# Fitting a minibinder to Paenibacillus LexA

The binder covers a patch of helices and loops on LexA, the SOS-response repressor and protease from Paenibacillus. This surface is largely polar, with tyrosines set among acidic and basic side chains. All structures and binding changes described here are computed, not measured.

Target sequence, possibly a single domain: MTLESIFGKVVKSIRINKNITQAQLAAESTLERTYISELENGKYQPTLTSLFDIARGLGIKPSDLVKLVELEFENQSNR

Starting minibinder, 88 residues: MISEEEKRRLGREAAEEVARRRGRPLERLMEPVEEVLGAIARGRPLHGSAAEIAELARNGTPEELKKQFEEMLEDYDADEEEEEAAAQ

Predicted starting complex, target first:
């Protein structure tokens, strides 16, 4: 899996676990709903700013979001 | 250069095509079209498909612009469908 896909998977997992829709995440992150969809599907890399905005929208620290992405990346690498 | 009026028309045509193919009400697919057009008009930093649509409006063809709208809308609709199925 690409890093973009891993990031999208992690964001989607957190969002669903917190029972947040893409529309709600977009509103809380001040990002376009279409962009949230594209990021979750691994179509684009997030900018650093977008990563911080998404973390705020999910109600977690940016460092925690990056940590979860790192853990998923390591999991894919260590099968 | 594709005018503001033509961008709106092409976005609507893309939404009509996707709505027909996926069996969705047109107004549902017009929401993301209007969001992107509004972001472009306000000159805010653009991301993903909105940035590509703005670039194509400057140096692309009407066909390329419409296709980019269609791809954006298909992704949007697929995610909406998944969320509706997951909602219980």
């Amino acid at each position: 899996m690409t890093l973009e896909s891993i990031f999208g998977k992690v964001v989607k997992s957190i969002r669903i676990n917190k029972n947040i829709t893409q529309a709600q995440l977009a509103a809380e992150s001040t990002l376009e709903r279409t962009y949230i969809s594209e990021l979750e599907n691994g179509k684009y890399q997030p900018t650093l700013t977008s990563l911080f905005d998404i973390a705020r929208g999910l109600g977690i620290k940016p460092s925690d979001l990056v940590k979860l992405v790192e853990l998923e990346f390591e999991n894919q690498s260590n099968r | 250069m594709i005018s503001e009026e033509e961008k709106r028309r092409l976005g609507r045509e893309a939404a009509e095509e996707v709505a027909r193919r996926r069996g969705r009400p047109l107004e549902r697919l017009m929401e993301p079209v209007e969001e992107v057009l509004g972001a472009i008009a306000r000159g805010r930093p653009l991301h993903g498909s909105a940035a590509e649509i703005a670039e194509l409006a400057r140096n692309g063809t009407p066909e390329e612009l419409k296709k980019q709208f269609e791809e954006m809308l298909e992704d949007y609709d697929a995610d909406e469908e998944e969320e509706e199925a997951a909602a219980q």

Initially, the binder's helix 4 runs across target T34, S37 and R33, and its acidic end meets target K12 and R15. A binder loop and helix 3 cover target Y35, E38 and Y44. Each variant is built on the incumbent, meaning the best design so far. Residues belong to the binder unless labelled as the target's.

## Along helix 4

The first variant makes M to F at position 72, and predicted binding stays about level. Both side chains rest against target T34, so the ring seems to offer little beyond what methionine supplies. A few contacts shift elsewhere, and the starting design remains the incumbent.

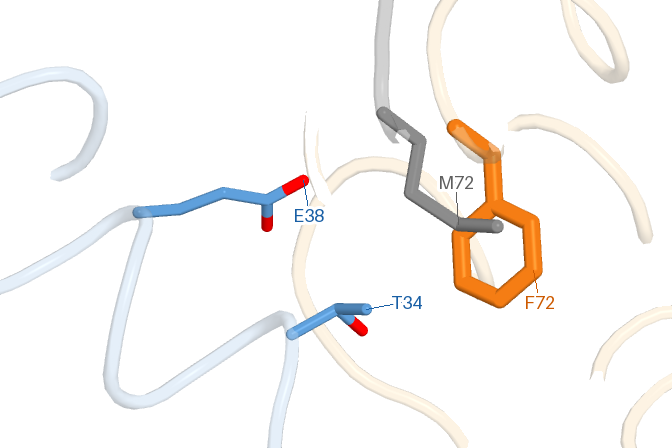
M to F at position 72 beside target T34 and E38, with the old side chain gray, the new one orange and target residues blue. These views use one predicted model apiece and draw its polar contacts as dashes; only those that persist from model to model count as bonds in the text.

The modeled complex suggests that D to S at position 79, with E to V at position 80, tightens binding greatly. D79 hydrogen-bonds to target Q22, S37 and N41, but sits near the like charge of target E40. Serine keeps only the bond to target Q22. V80 gives up a salt bridge to target R33, which E83 takes over. Relief of repulsion may contribute, though neither substitution is tested alone. Both are carried forward.

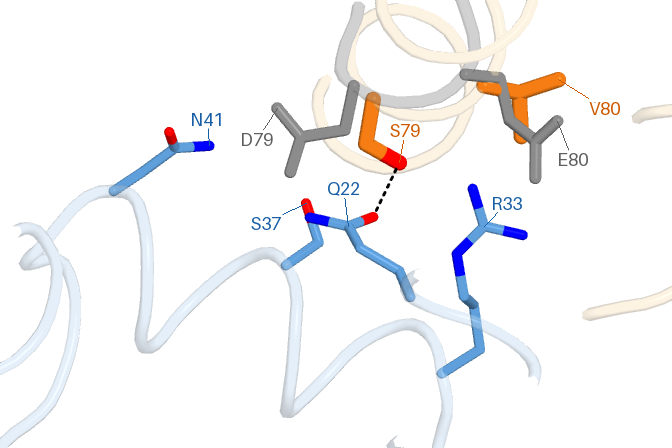
D to S at position 79 and E to V at position 80, with target Q22, R33, S37 and N41.

## The loop and helix 3

There is reason to expect that L to M at position 46, with H to F at position 47, makes binding weaker. In this loop, H47 hydrogen-bonds to target E32 through both side chain and backbone. Phenylalanine still lies against target L31 and Y35 and reaches target T47, but loses those bonds, while M46 loses leucine's faint touch on target E32. The lost polar contacts are a plausible cause, and the pair is dropped.

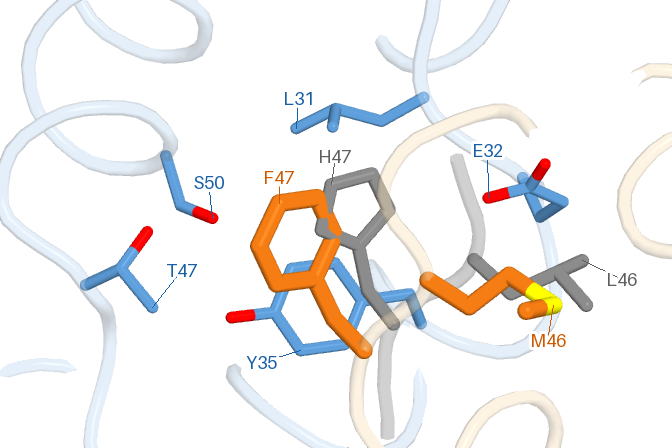
L to M at position 46 and H to F at position 47, with target L31, E32, Y35 and T47.

Combining S to L at position 49 with E to M at position 52 is predicted to weaken binding sharply. In the incumbent's helix 3, S49 hydrogen-bonds to target E38 and Y44, and E52 also bonds to that tyrosine. The variant cannot be placed reliably, so its contacts are unknown. Greasy side chains presumably suit this polar network poorly.

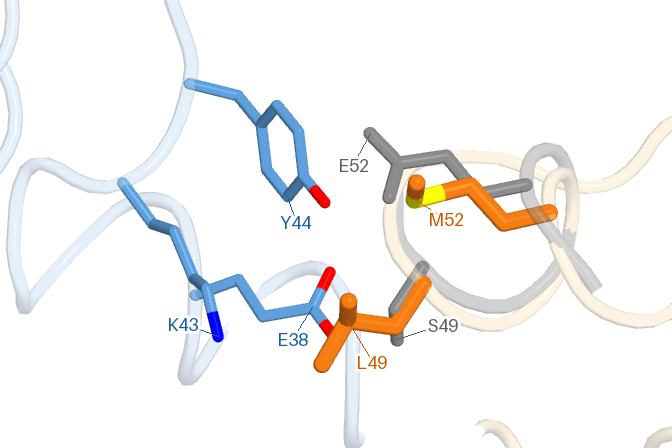
S to L at position 49 and E to M at position 52, with target E38, K43 and Y44.

## From target Q22 across to Y44

Should S to W at position 79 and E to Y at position 82 be made, recognition is expected to deteriorate badly. Tryptophan keeps the hydrogen bond to target Q22 and adds packing there and on target S37. Tyrosine trades the salt bridge to target K12 for a hydrogen bond and packing. Either the bulk or the lost charge pair could outweigh the extra contact, and the incumbent stands.

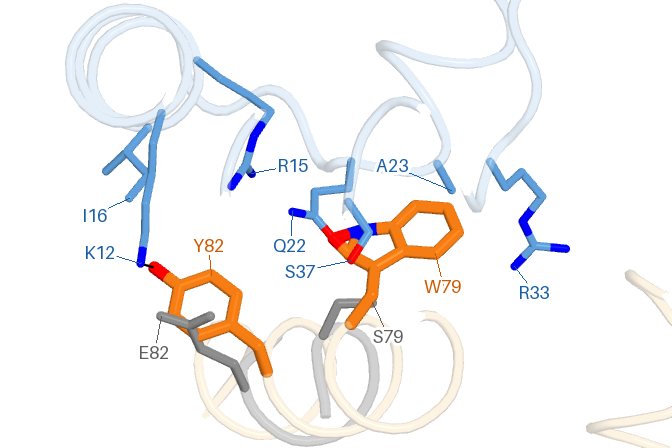
S to W at position 79 and E to Y at position 82, with target K12, Q22 and S37.

From what the model says, G to Q at position 48, with D to Q at position 75, likely diminishes binding severely. The loop's G48 just grazes target Y35, E38 and Y44, while D75 in helix 4 lies near acidic target E38. Removing that charge looks reasonable, yet no dependable binding mode emerges. Crowding at position 48 is one possibility.

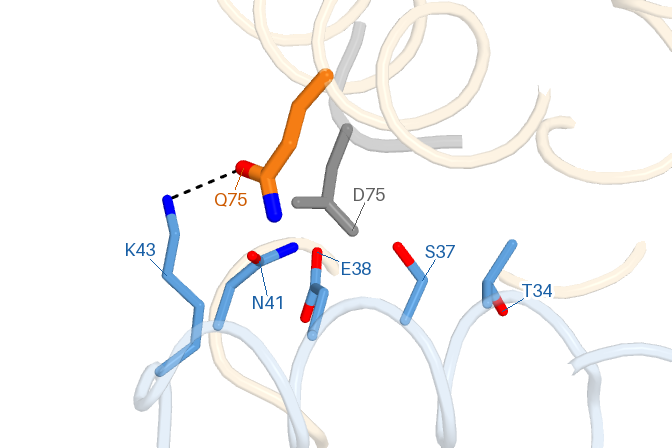
D to Q at position 75, with target S37, E38 and K43.

For S to G at position 79, the predicted direction of binding is downward. Glycine loses the hydrogen bond to target Q22 and only skims that residue and target S37. It also tends to destabilize helices, so serine may serve both the contact and the fold.

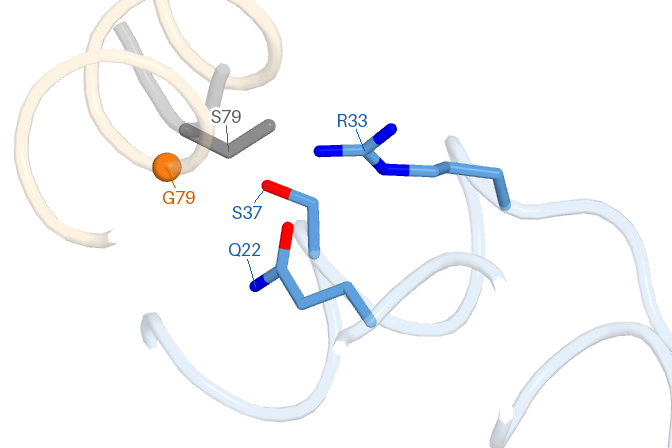
S to G at position 79, with target Q22, R33 and S37.

Modeling suggests that E to W at position 52, with E to D at position 71, loosens binding relative to the incumbent. Tryptophan still leans on target Y44 but lacks glutamate's hydrogen bond to it. Position 71 in helix 4 hardly reaches target K43 either way, making the missing bond the likelier, though unproven, cause.

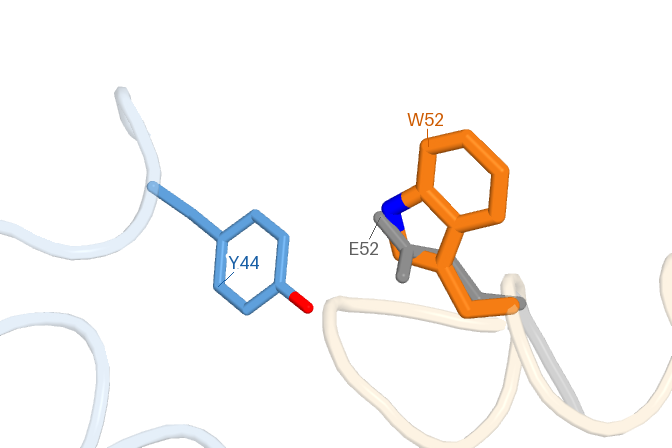
E to W at position 52, with target Y44.

## Helix 1 and the end of helix 4

One can expect K to Q at position 7 to make binding stronger. Neither side chain at this helix 1 site has a lasting contact with LexA, so the contacts do not explain the gain. Q7 joins S79 and V80 in the incumbent.

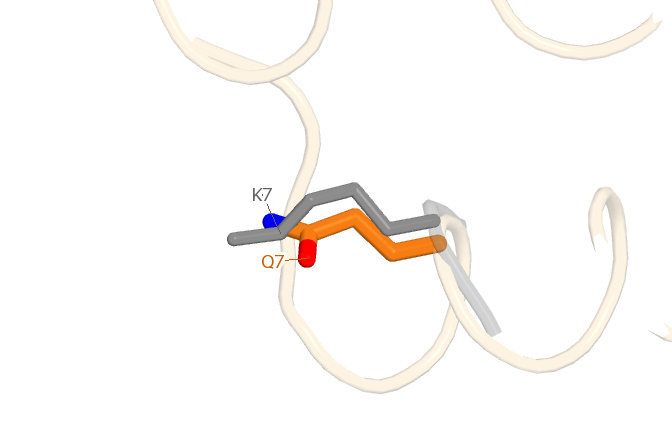
K to Q at position 7, with no target residue near enough to draw.

E to T at position 83 greatly weakens computed binding. Glutamate bridges to target R15 and R33, nestles against target T21 and Q22, and hydrogen-bonds to the latter's backbone. Short, neutral threonine merely brushes target T21 and R33. New hydrogen bonds from S49 and D75 apparently cannot compensate, and E83 stays.

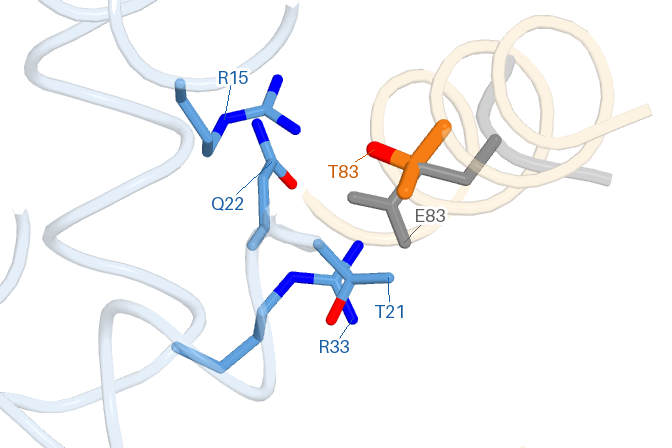
E to T at position 83, with target R15, T21, Q22 and R33.

With S to D at position 79 and E to D at position 83, predicted recognition deteriorates steeply. D79 bonds to target Q22, S37 and R33. D83 retains the salt bridge to target R33 and gains a bond to the backbone of target A23, but no longer pairs with target R15. Shorter reach at 83, renewed charge at 79, or both may be responsible.

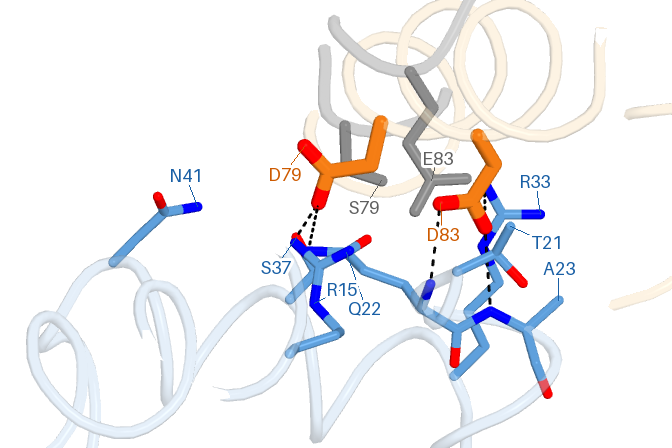
S to D at position 79 and E to D at position 83, with target R15, Q22, A23, R33 and S37.

According to the model, S to E at position 79 likely diminishes binding by a wide margin. Glutamate keeps the bond to target Q22 and adds packing, but approaches acidic target E40, while E83 loses its bridge to target R15. This single substitution supports the inference that an acid is unwelcome here. S79 is retained.

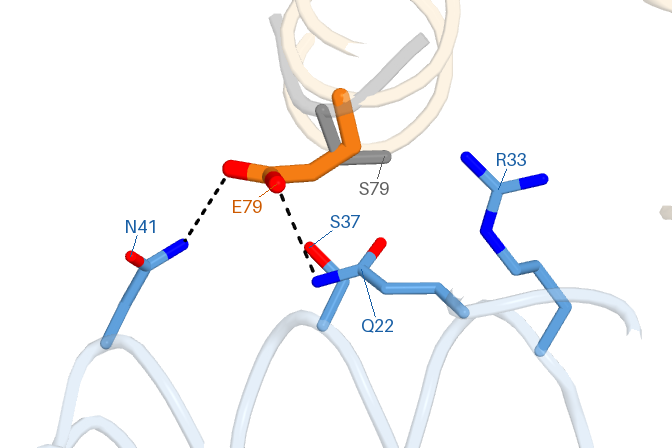
S to E at position 79, with target Q22, R33, S37 and N41.

## Around target E32, E38 and K43

G to M at position 48 sends predicted binding far downward. Glycine sits lightly against target Y35, E38 and Y44, and with methionine the binder finds no trustworthy placement. Along with the earlier glutamine variant, this suggests that the site lacks room for a long side chain or needs glycine's backbone flexibility.

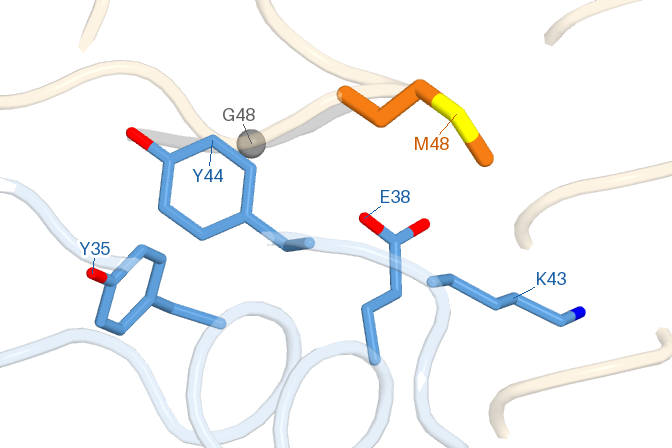
G to M at position 48, with target Y35, E38, K43 and Y44.

The model suggests that H to S at position 47, with E to A at position 83, loosens binding drastically. This removes both the ring lying on target L31, E32 and Y35 and the acid pairing with target R15 and R33. The resulting complex is too uncertain to read, so the loss cannot be apportioned. Neither substitution is kept.

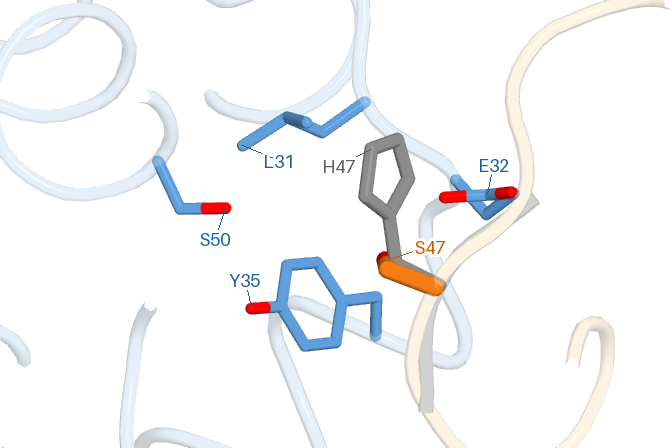
H to S at position 47, laid onto the earlier design's pose, with target L31, E32, Y35 and S50.

There are grounds to expect that R to E at position 44, with D to I at position 75, makes binding stronger. Loop position 44 has no persistent target contact before or after. D75 pairs with target K43 but lies near the negative charge of target E38, whereas isoleucine fits against both and against target S37. E71 now bridges to target K43, and S49 gains a hydrogen bond to target Y44. Swapping repulsion for packing is a plausible explanation, although E44 may contribute. Both enter the incumbent.

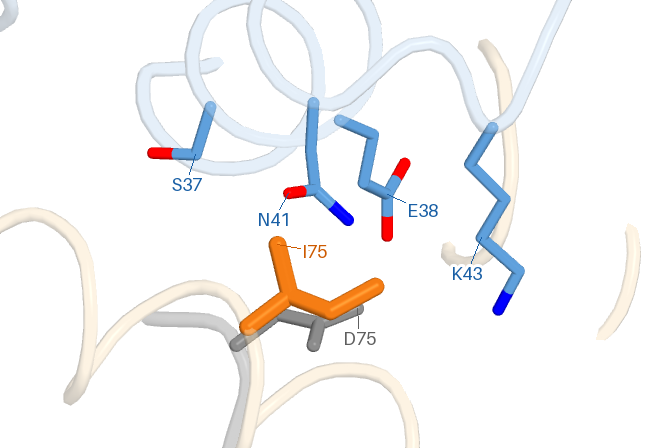
D to I at position 75, with target S37, E38, N41 and K43.

Should L to R at position 46 be made, modeled recognition will deteriorate considerably. Leucine now rests on target E32, and arginine, despite its complementary charge, settles on nothing. H47 also loses its hydrogen bonds to target E32 and its packing on target L31. The loop appears disturbed, and new contacts from E35 in helix 2 do not rescue it.

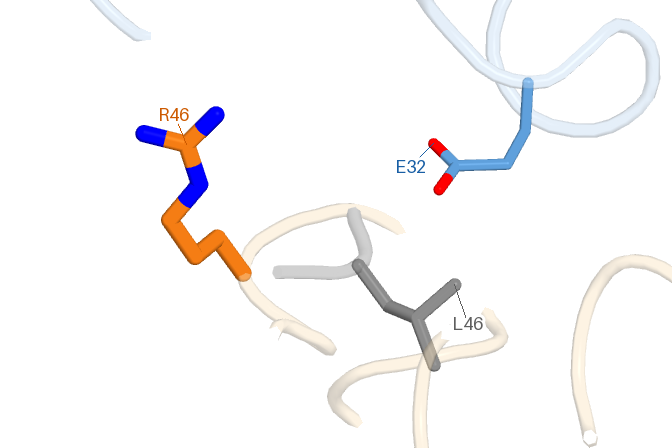
L to R at position 46, with target E32.

By the model's account, H to K at position 47, with S to N at position 49, likely diminishes binding heavily. The original residues hydrogen-bond to target E32, E38 and Y44. Both replacements are polar, yet the variant has no convincing docked position, hinting that shape matters as well as polarity. The incumbent is unchanged.

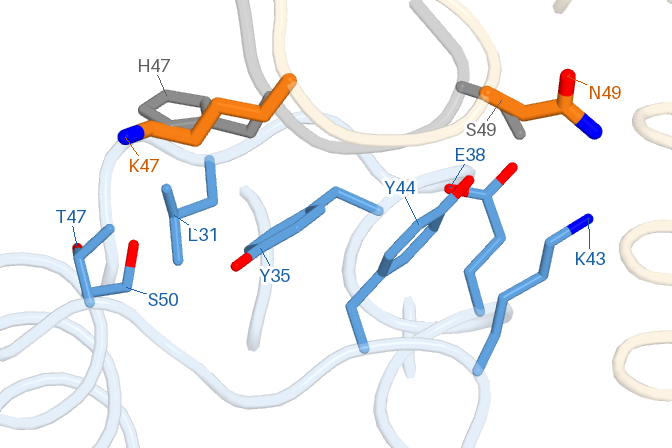
H to K at position 47 and S to N at position 49, with target L31, Y35, E38 and Y44.

## The whole interface

The best design overall carries Q7, E44, I75, S79 and V80. Its interface is confidently modeled, and its predicted binding is far better than that of the starting design.

Final sequence: MISEEEQRRLGREAAEEVARRRGRPLERLMEPVEEVLGAIARGEPLHGSAAEIAELARNGTPEELKKQFEEMLEIYDASVEEEEAAAQ

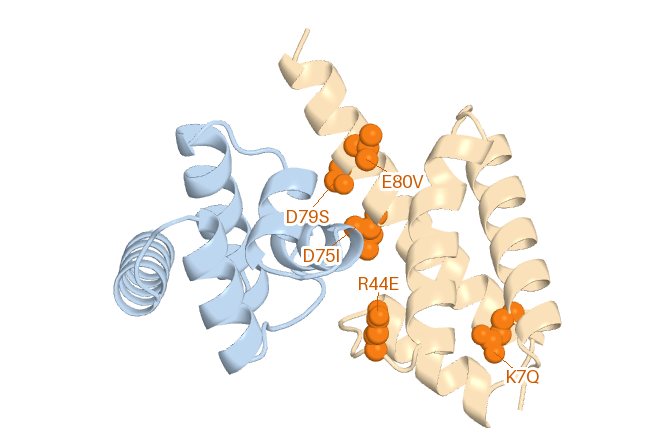
The final complex, with the target pale blue, the binder pale orange and side chains that differ from the start as orange spheres.

In the loop and helix 3, the predictions favor a close, specific fit: leucine at 46 against target E32, a hydrogen-bonding histidine at 47, glycine at 48, a small hydroxyl at 49 for target E38 and Y44, and glutamate at 52 for that same tyrosine. Several of these preferences rest only on paired substitutions.

Along helix 4, they favor hydrophobic packing from M72, I75 and Y76, a small neutral hydrogen-bonding residue at 79, and acids facing the target's bases: E71 for target K43, E82 for target K12, and especially the long E83 for target R15 and R33. They argue against acids near target E38 or E40 at positions 75 and 79, long side chains at 48, arginine at 46, and trading polar contacts for bulk.